# Nanobody substitutions against a plasmid stabilization system protein

The target is a plasmid stabilization system protein from Euryarchaeota.

Target sequence: MRYRILLDTHALRDFQDIPEPYHTSIKEKFERLKEGFLPDLDIRKLKGFKNTYRLRVGDYRIIFELNPDYEIIVIGIRPRKTAYR

Starting nanobody, numbered sequentially along the chain: EVQLVESGGGVVQPGGSLRLSCAASGSISNDSDMAWYRQAPGKQRELVALINSDGGTKSADSVKGRFTISRVNAKDTVYLQMNSLRPEDTALYYCYMEDVTIRSDRNYWGQGTLVTVSS

Computed backbone of the complex, before any changes:
């Protein structure tokens, strides 16, 4: 595993508010992200924020910072308000 | 802060066409979703069409096949091409943006542009 993934307080609360069926998909993407920025991960670097990225998982955006020493801090997990049905 | 300005509304006969534009100004991330909503008198505001940051779209069933949403990211502009207009399409049309942030959602609304479809 290449990256260590940590959730901050906001992201942990966000995750707990997500309906149970979506937990599995998000956890799977976290496991994949530990291996690296893999080609099948929908990752975009966010302009205007230092070392901040967005990973899309279905109707959710996972916002994370990439820190030194292979550390990823998840800072938000939010549904899109205009998400697809 | 982002500001949204709609244009292109007007009066048109049934069966006619209009193209609405929404120009966004300010600091916009590269991962924004944009949409058009409408509100007719006495009704709740409803989603008409949306376009996500990678170009995927969705439309309300009532306008499917008649309205097309598109965006030009280089201009920070979203469009709604409205064809085969019907009297029930008469409404105030609002541009909406959901822009990604670190700690909270950022949601922006335009002031609206009026579309009147009547003979």
């Amino acid at each position: 595993m290449r990256y260590r993934i940590l959730l901050d307080t906001h992201a942990l609360r966000d995750f707990q508010d997500i309906p149970e069926p979506y937990h599995t998909s998000i956890k799977e993407k976290f496991e994949r992200l530990k291996e690296g920025f893999l080609p099948d991960l929908d990752i975009r670097k966010l302009k205007g924020f230092k070392n901040t990225y967005r990973l899309r998982v279905g109707d959710y955006r996972i916002i994370f910072e990439l820190n030194p020493d292979y550390e990823i801090i998840v800072i938000g997990i939010r549904p899109r308000k205009t998400a697809y049905r | 802060e982002v500001q949204l300005v709609e244009s292109g509304g007007g009066v048109v006969q049934p069966g006619g066409s209009l193209r609405l534009s929404c120009a966004a100004s300010g600091s916009i991330s590269n991962d924004s979703d944009m949409a058009w909503y409408r509100q007719a008198p006495g009704k709740q505001r409803e989603l008409v069409a949306l376009i996500n940051s990678d170009g995927g779209t969705k439309s309300a069933d009532s306008v499917k096949g008649r309205f097309t949403i598109s965006r030009v990211n280089a201009k920070d502009t979203v469009y709604l091409q409205m064809n085969s207009l019907r009297p029930e399409d008469t409404a105030l049309y609002y541009c909406y943006m959901e822009d990604v942030t670190i700690r909270s959602d950022r949601n922006y609304w335009g002031q609206g542009t009026l579309v009147t479809v009547s003979s």

All structures and changes in binding described here come from computation rather than measurement.

## p.Ile102Lys/p.Ser104Gly

The CDR3 pair p.Ile102Lys/p.Ser104Gly is predicted to improve binding and becomes the incumbent. Ile102 lay against target Phe49 and Ile75, with a backbone hydrogen bond to Arg78, whereas Lys102 finds no stable partner. Position 104 only grazes Arg78 either way. The gains appear elsewhere: binder Asp31 meets Leu46, Glu98 pairs with Arg61, and Thr101 rests on Phe49. The loop may be settling differently, but neither substitution can be credited alone.

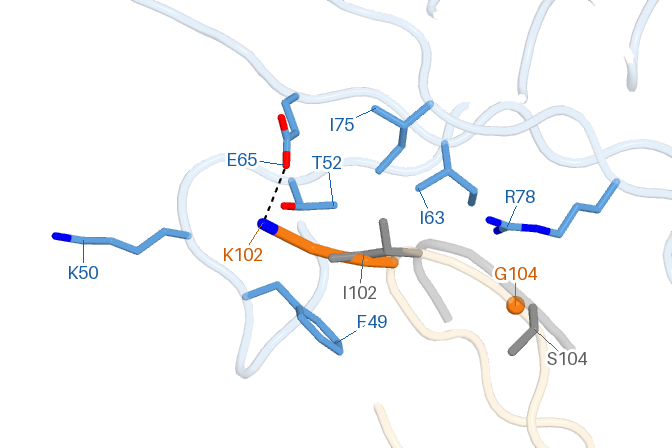
p.Ile102Lys/p.Ser104Gly near target Phe49, Ile75 and Arg78, with old side chains gray, new ones orange and target residues blue. Only one of the repeated predictions is pictured each time, with dashes for its possible hydrogen bonds; the text counts only contacts that most of the models share.

## p.Leu50Pro/p.Ser53Asp/p.Tyr96Leu

With p.Leu50Pro/p.Ser53Asp/p.Tyr96Leu, computed binding goes down, and no reliable pose emerges. The original contacts are light: CDR2 Leu50 brushes target Thr82 and Ala83, Ser53 brushes Arg44 and Arg56, and CDR3 Tyr96 skims Lys81. An aspartate near arginines looks reasonable, but proline could distort the strand leading into CDR2.

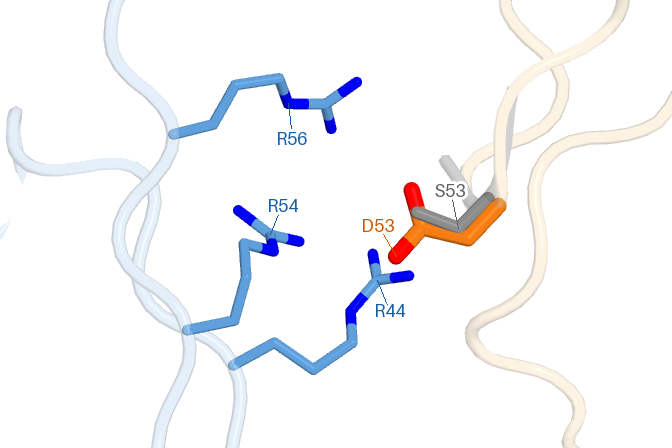
p.Ser53Asp by target Arg44, Arg54 and Arg56, overlaid on the incumbent's pose.

## p.Asp54His/p.Tyr96Phe

The variant p.Asp54His/p.Tyr96Phe is predicted to impair binding. Its placement is uncertain, so I can reason only from what is removed. In CDR2, Asp54 forms a salt bridge with target Arg56 that histidine cannot reproduce. That seems a likelier cost than the hydroxyl of Tyr96, a residue that hardly reaches the target.

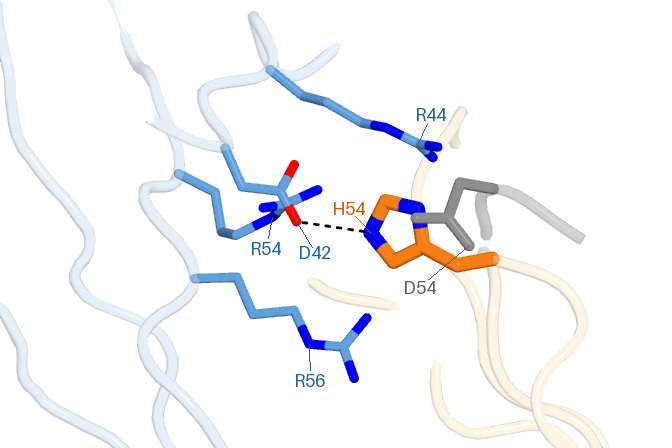
p.Asp54His among target Asp42, Arg44, Arg54 and Arg56.

## p.Leu50His/p.Ser59Asp

Combining p.Leu50His/p.Ser59Asp in CDR2 sends computed binding sharply down. The model cannot place this variant with confidence. Leu50 only grazes target Thr82 and Ala83, and Ser59 has no lasting contact, so the interface does not explain a loss this large.

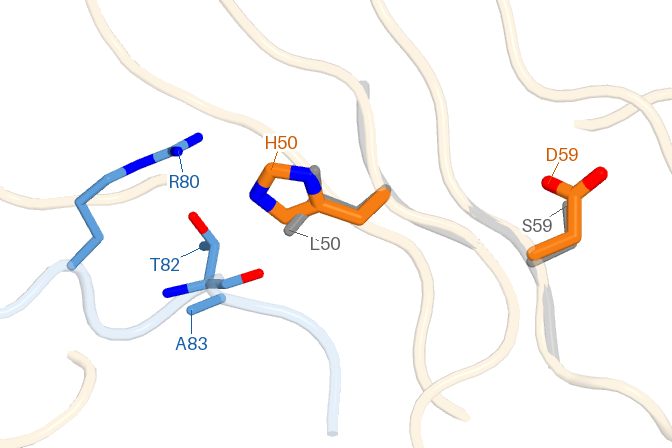
p.Leu50His/p.Ser59Asp superposed on the incumbent's pose, with target Arg80, Thr82 and Ala83.

## p.Ser59Leu/p.Asp105Gln

For p.Ser59Leu/p.Asp105Gln, the prediction is greatly impaired binding, without a dependable pose. Binder Ser59 makes no steady contact, and CDR3 Asp105 just reaches target Arg78. Neutralizing an acid beside a basic surface may weaken longer-range attraction, though the leucine could also be responsible.

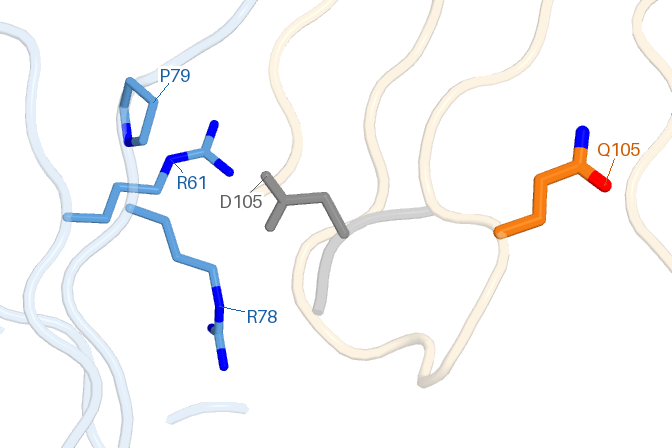
p.Asp105Gln near target Arg61, Arg78 and Pro79, shown in the incumbent's pose.

## p.Asp31Thr/p.Asp33Ser/p.Glu98Phe

Under p.Asp31Thr/p.Asp33Ser/p.Glu98Phe, computed binding drops steeply and the pose becomes uncertain. In the incumbent, CDR1 Asp31 bridges to target Arg44 and Arg54 and lies against Leu46, while Asp33 and CDR3 Glu98 both pair with Arg61. All three replacements are neutral, so the likely cause is lost charge complementarity with the arginine-rich sheet.

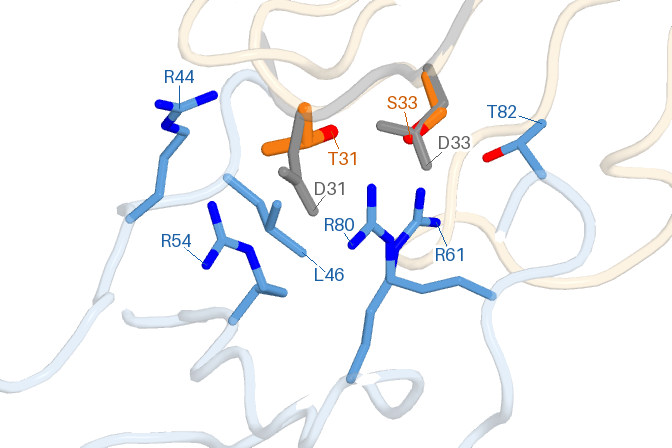
p.Asp31Thr/p.Asp33Ser overlaid on the incumbent's pose beside target Arg44, Arg54 and Arg61.

## p.Val100Thr/p.Arg103Gly/p.Asn107Asp

The CDR3 triple p.Val100Thr/p.Arg103Gly/p.Asn107Asp is predicted to impair binding severely. No trustworthy pose results. Val100 sits on target Ile63, where threonine would bring a hydroxyl against a hydrophobic side chain. Glycine removes the means by which Arg103 pairs with target Asp8 and covers Ile75. Either could matter more than the change at Asn107, which has no stable partner.

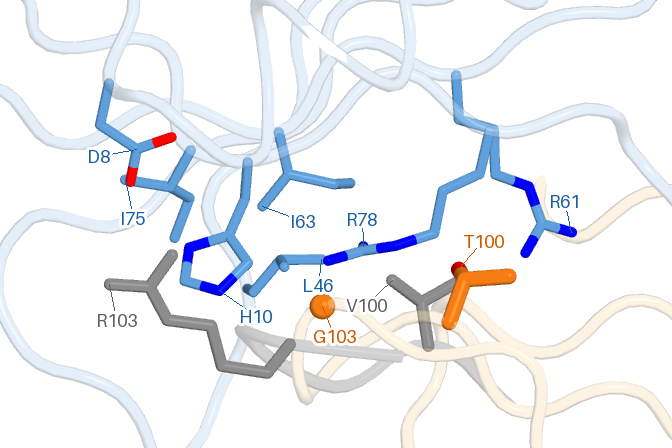
p.Val100Thr/p.Arg103Gly near target Asp8, Ile63 and Ile75, superposed on the incumbent's pose.

## p.Leu50Ala/p.Ser59His/p.Tyr96Trp

With p.Leu50Ala/p.Ser59His/p.Tyr96Trp, computed binding goes down and the nanobody has no convincing placement. Leu50 and Tyr96 only skim target residues Lys81 to Ala83, and Ser59 holds no contact. Proline, histidine and alanine at 50 have now all fared poorly, so leucine may support the nanobody's own structure, but each came with other substitutions.

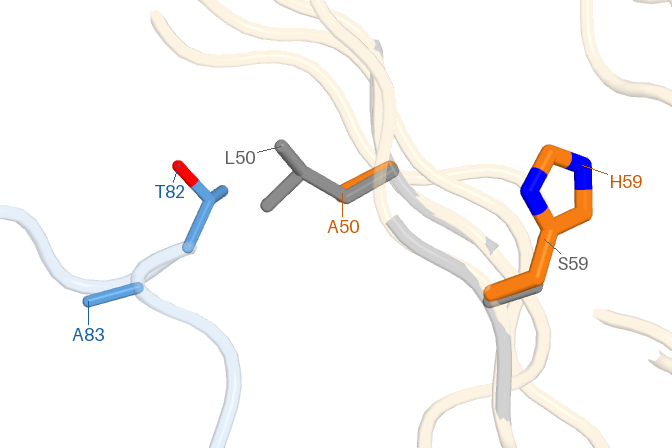
p.Leu50Ala/p.Ser59His in the incumbent's pose, with target Thr82 and Ala83.

## p.Asn52Leu/p.Gly104His/p.Asn107Asp

The variant p.Asn52Leu/p.Gly104His/p.Asn107Asp leaves predicted binding essentially unchanged, and the incumbent stays. CDR2 Leu52 leans on target Arg80, which asparagine only brushed, and His104 gains a backbone hydrogen bond to Arg78. Asp107 and the existing Asp105 both form salt bridges with Lys81. These added contacts bring no net benefit, for reasons the structure does not reveal.

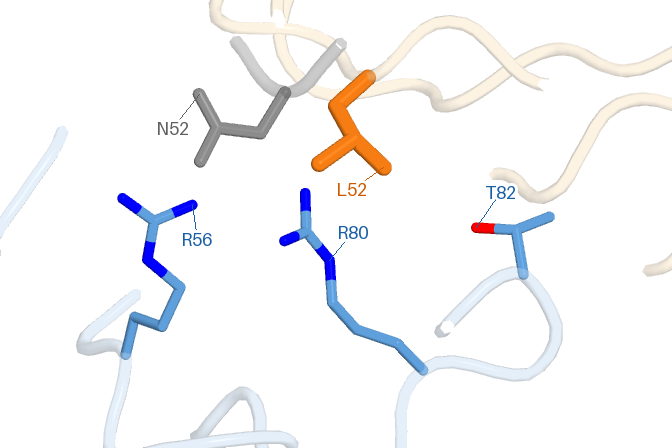
p.Asn52Leu beside target Arg56, Arg80 and Thr82.

## p.Asp33Glu/p.Ser53Ala/p.Glu98Asp

Introducing p.Asp33Glu/p.Ser53Ala/p.Glu98Asp is predicted to impair binding greatly, leaving no reliable pose. Charge is preserved, but the two binder acids paired with target Arg61 change length, one gaining a methylene and the other losing one. I suspect these salt bridges need exact reach, although Ser53 also loses its hydroxyl near Arg44 and Arg56.

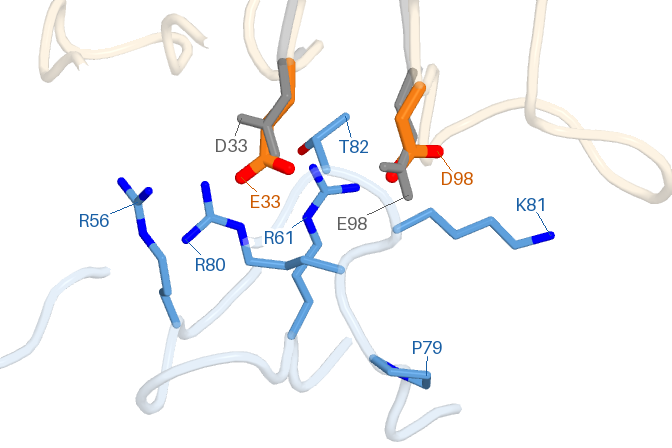
p.Asp33Glu/p.Glu98Asp around target Arg61, Arg80 and Lys81, overlaid on the incumbent's pose.

## p.Asn52Asp/p.Ser53Thr/p.Asp99Gln

With p.Asn52Asp/p.Ser53Thr/p.Asp99Gln, computed binding goes up, giving a new incumbent. Asn52 merely grazed target Arg80, while the similarly shaped Asp52 forms a salt bridge with Arg56. Thr53 lightly touches Arg44, and CDR3 position 99 has no steady partner before or after. Binder Val100 gains Leu46 and Lys102 reaches Glu65, although Asp31 gives up its Arg44 bridge and its packing on Leu46 and Arg54. The new ion pair is a plausible contributor, but it is not isolated.

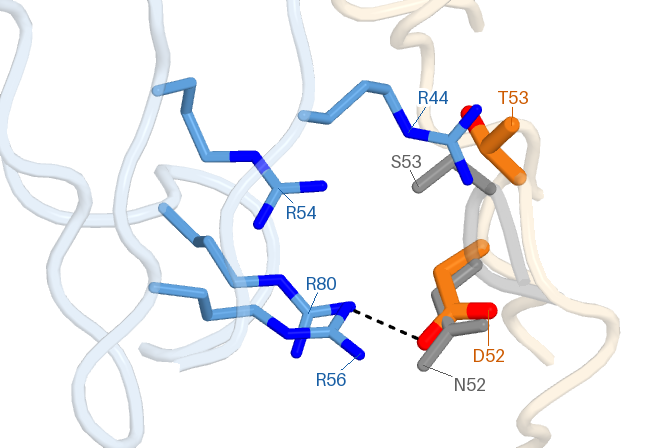
p.Asn52Asp/p.Ser53Thr facing target Arg44, Arg54, Arg56 and Arg80.

## p.Thr101Trp/p.Gly104Arg

The CDR3 pair p.Thr101Trp/p.Gly104Arg is predicted to improve binding and is carried forward. Like threonine, Trp101 rests on target Phe49 and hydrogen-bonds through its backbone to Arg78, but its indole offers the aromatic ring a broader surface. Arg104 hardly meets Arg78, which makes tryptophan the likelier contributor. Binder Thr53 also settles against Arg44, and Lys102 adds a backbone hydrogen bond to Arg78.

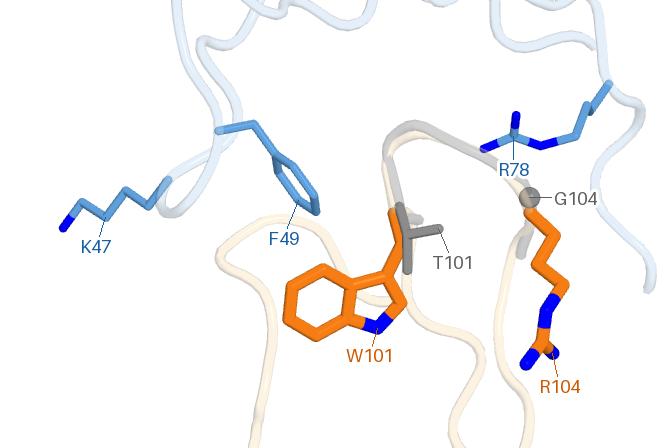
p.Thr101Trp/p.Gly104Arg with target Lys47, Phe49 and Arg78.

## p.Lys58Leu/p.Lys102Gly

On adding p.Lys58Leu/p.Lys102Gly, computed binding falls a long way and the pose shifts. By now binder Lys102 is well seated, lying along target Phe49, Thr52 and Ile75, pairing with Glu65 and keeping its backbone bond to Arg78. Glycine retains only a glancing touch on Phe49 and Ile75. CDR2 Leu58 gains Thr82, where lysine had no stable contact, and binder Asp52 trades Arg56 for Arg80. Losing the anchor at 102 probably outweighs these new contacts.

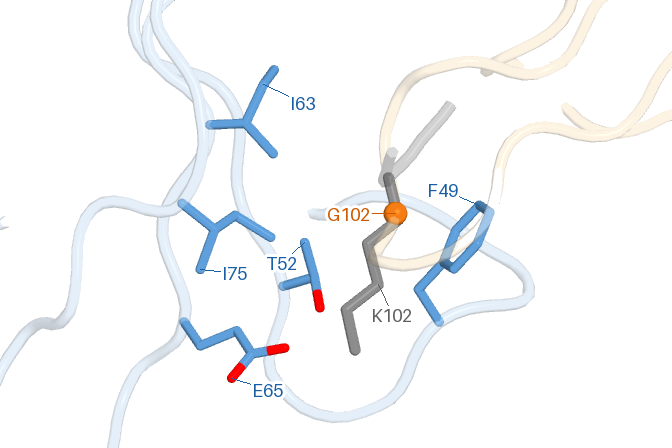
p.Lys102Gly against target Phe49, Thr52, Ile63, Glu65 and Ile75.

## p.Asp31Asn/p.Arg104Lys

The variant p.Asp31Asn/p.Arg104Lys is predicted to impair binding. In this incumbent, Asp31 lies against target Arg44 and bridges to Arg54 and Arg56. Asn31 loses all of that and only brushes Lys47, while binder Thr53 comes off Arg44. Position 104 stays peripheral. Since asparagine is nearly the same shape as aspartate, the missing charge is the probable cause.

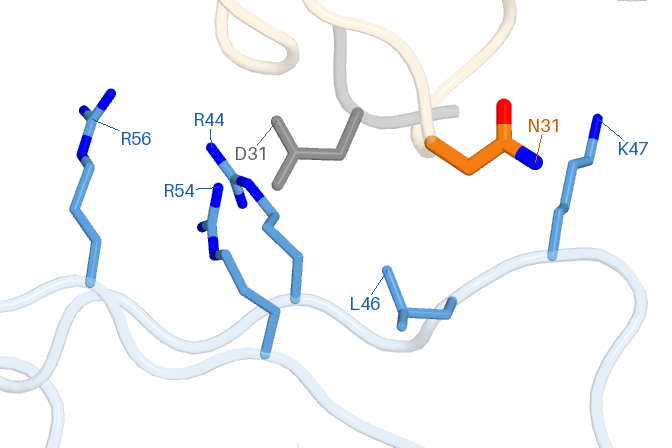
p.Asp31Asn near target Arg44, Lys47, Arg54 and Arg56.

## p.Arg104Gly/p.Arg106Glu/p.Asn107Asp

With p.Arg104Gly/p.Arg106Glu/p.Asn107Asp in CDR3, computed binding goes up, and this variant takes over as incumbent. Asp107 rests on target Lys81, which asparagine only grazed, and forms a salt bridge with Arg85. Binder Tyr37, Tyr96 and Trp109 also close around Arg85. Position 104 still just skims Arg78 and 106 has no steady partner, but shedding two arginines and adding two acids should suit a basic target. Asp107 appeared earlier in variants that brought no gain, so any benefit seems to depend on context.

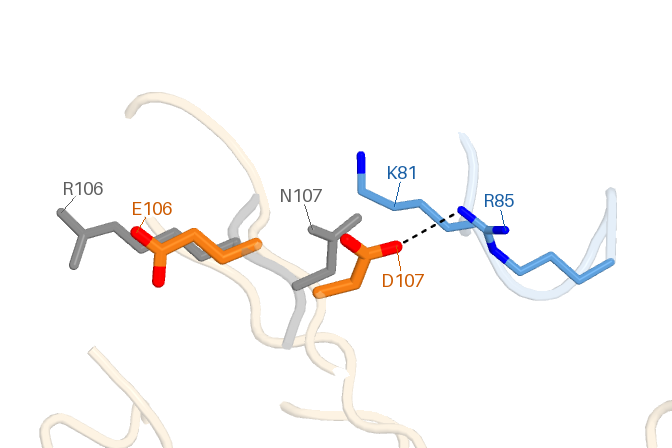
p.Arg106Glu/p.Asn107Asp with target Lys81 and Arg85.

## p.Asp31Ser/p.Arg103Thr/p.Asp105Pro

The combination p.Asp31Ser/p.Arg103Thr/p.Asp105Pro is predicted to impair binding heavily. Ser31 lies on target Leu46 and Phe49 instead of bridging to Arg44 and Arg54. Pro105 loses the aspartate's bridges to Arg61 and Arg78, and Thr103 loses a faint touch on Arg78. The nanobody shifts, gaining contacts at Lys81 and Thr82 but breaking the bridge from binder Asp33 to Arg80. Removing two engaged acids is the likeliest explanation, perhaps compounded by proline constraining CDR3.

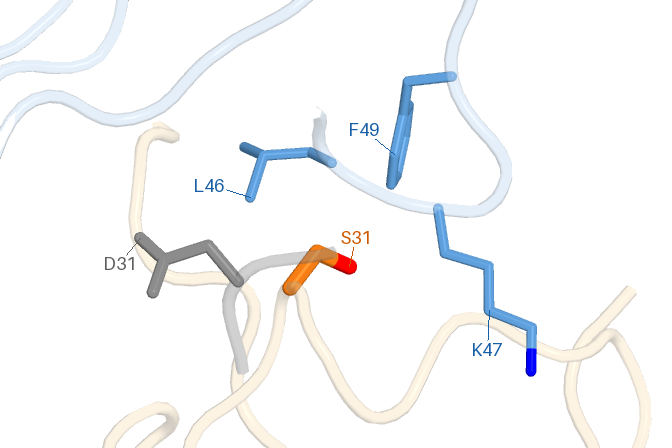
p.Asp31Ser near target Leu46, Lys47 and Phe49, with the incumbent superposed on the new pose.

## The resulting design

The best design overall carries p.Asn52Asp/p.Ser53Thr/p.Asp99Gln/p.Thr101Trp/p.Ile102Lys/p.Ser104Gly/p.Arg106Glu/p.Asn107Asp. It is predicted to bind far better than the starting nanobody, with moderate confidence in the modelled interface.

Final sequence: EVQLVESGGGVVQPGGSLRLSCAASGSISNDSDMAWYRQAPGKQRELVALIDTDGGTKSADSVKGRFTISRVNAKDTVYLQMNSLRPEDTALYYCYMEQVWKRGDEDYWGQGTLVTVSS

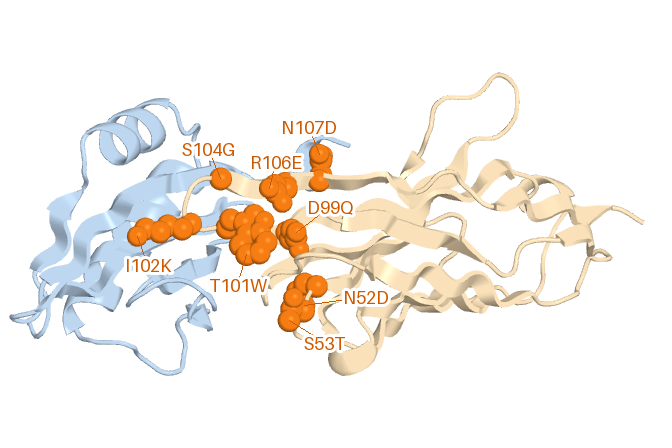
The whole complex, with the target pale blue, the nanobody pale orange and side chains that differ from the start as orange spheres.

## What the predictions favor

Above all, the predictions favor acids facing the target's arginines. Binder Asp31, Asp52 and Asp54 engage the cluster of Arg44, Arg54 and Arg56. Asp33, Glu98 and Asp105 converge on Arg61, with Asp33 also reaching Arg80 and Asp105 reaching Arg78. Asp107 pairs with Arg85, which packs against binder Tyr37, Tyr96 and Trp109.

The patch around target Phe49 suits hydrophobic bulk: valine at 100 against Leu46, tryptophan at 101 against Phe49, and a long lysine at 102 that crosses Ile75 to reach Glu65. The backbone at 101 and 102 holds Arg78. Position 104 is comparatively tolerant.

The predictions argue against neutralizing the engaged acids, especially Asp31, changing side-chain length at 33 and 98, or stripping the side chain from 102. Leu50, Ser59 and Tyr96 also seem best retained. Every variant combines substitutions, so these preferences for individual positions remain inferences.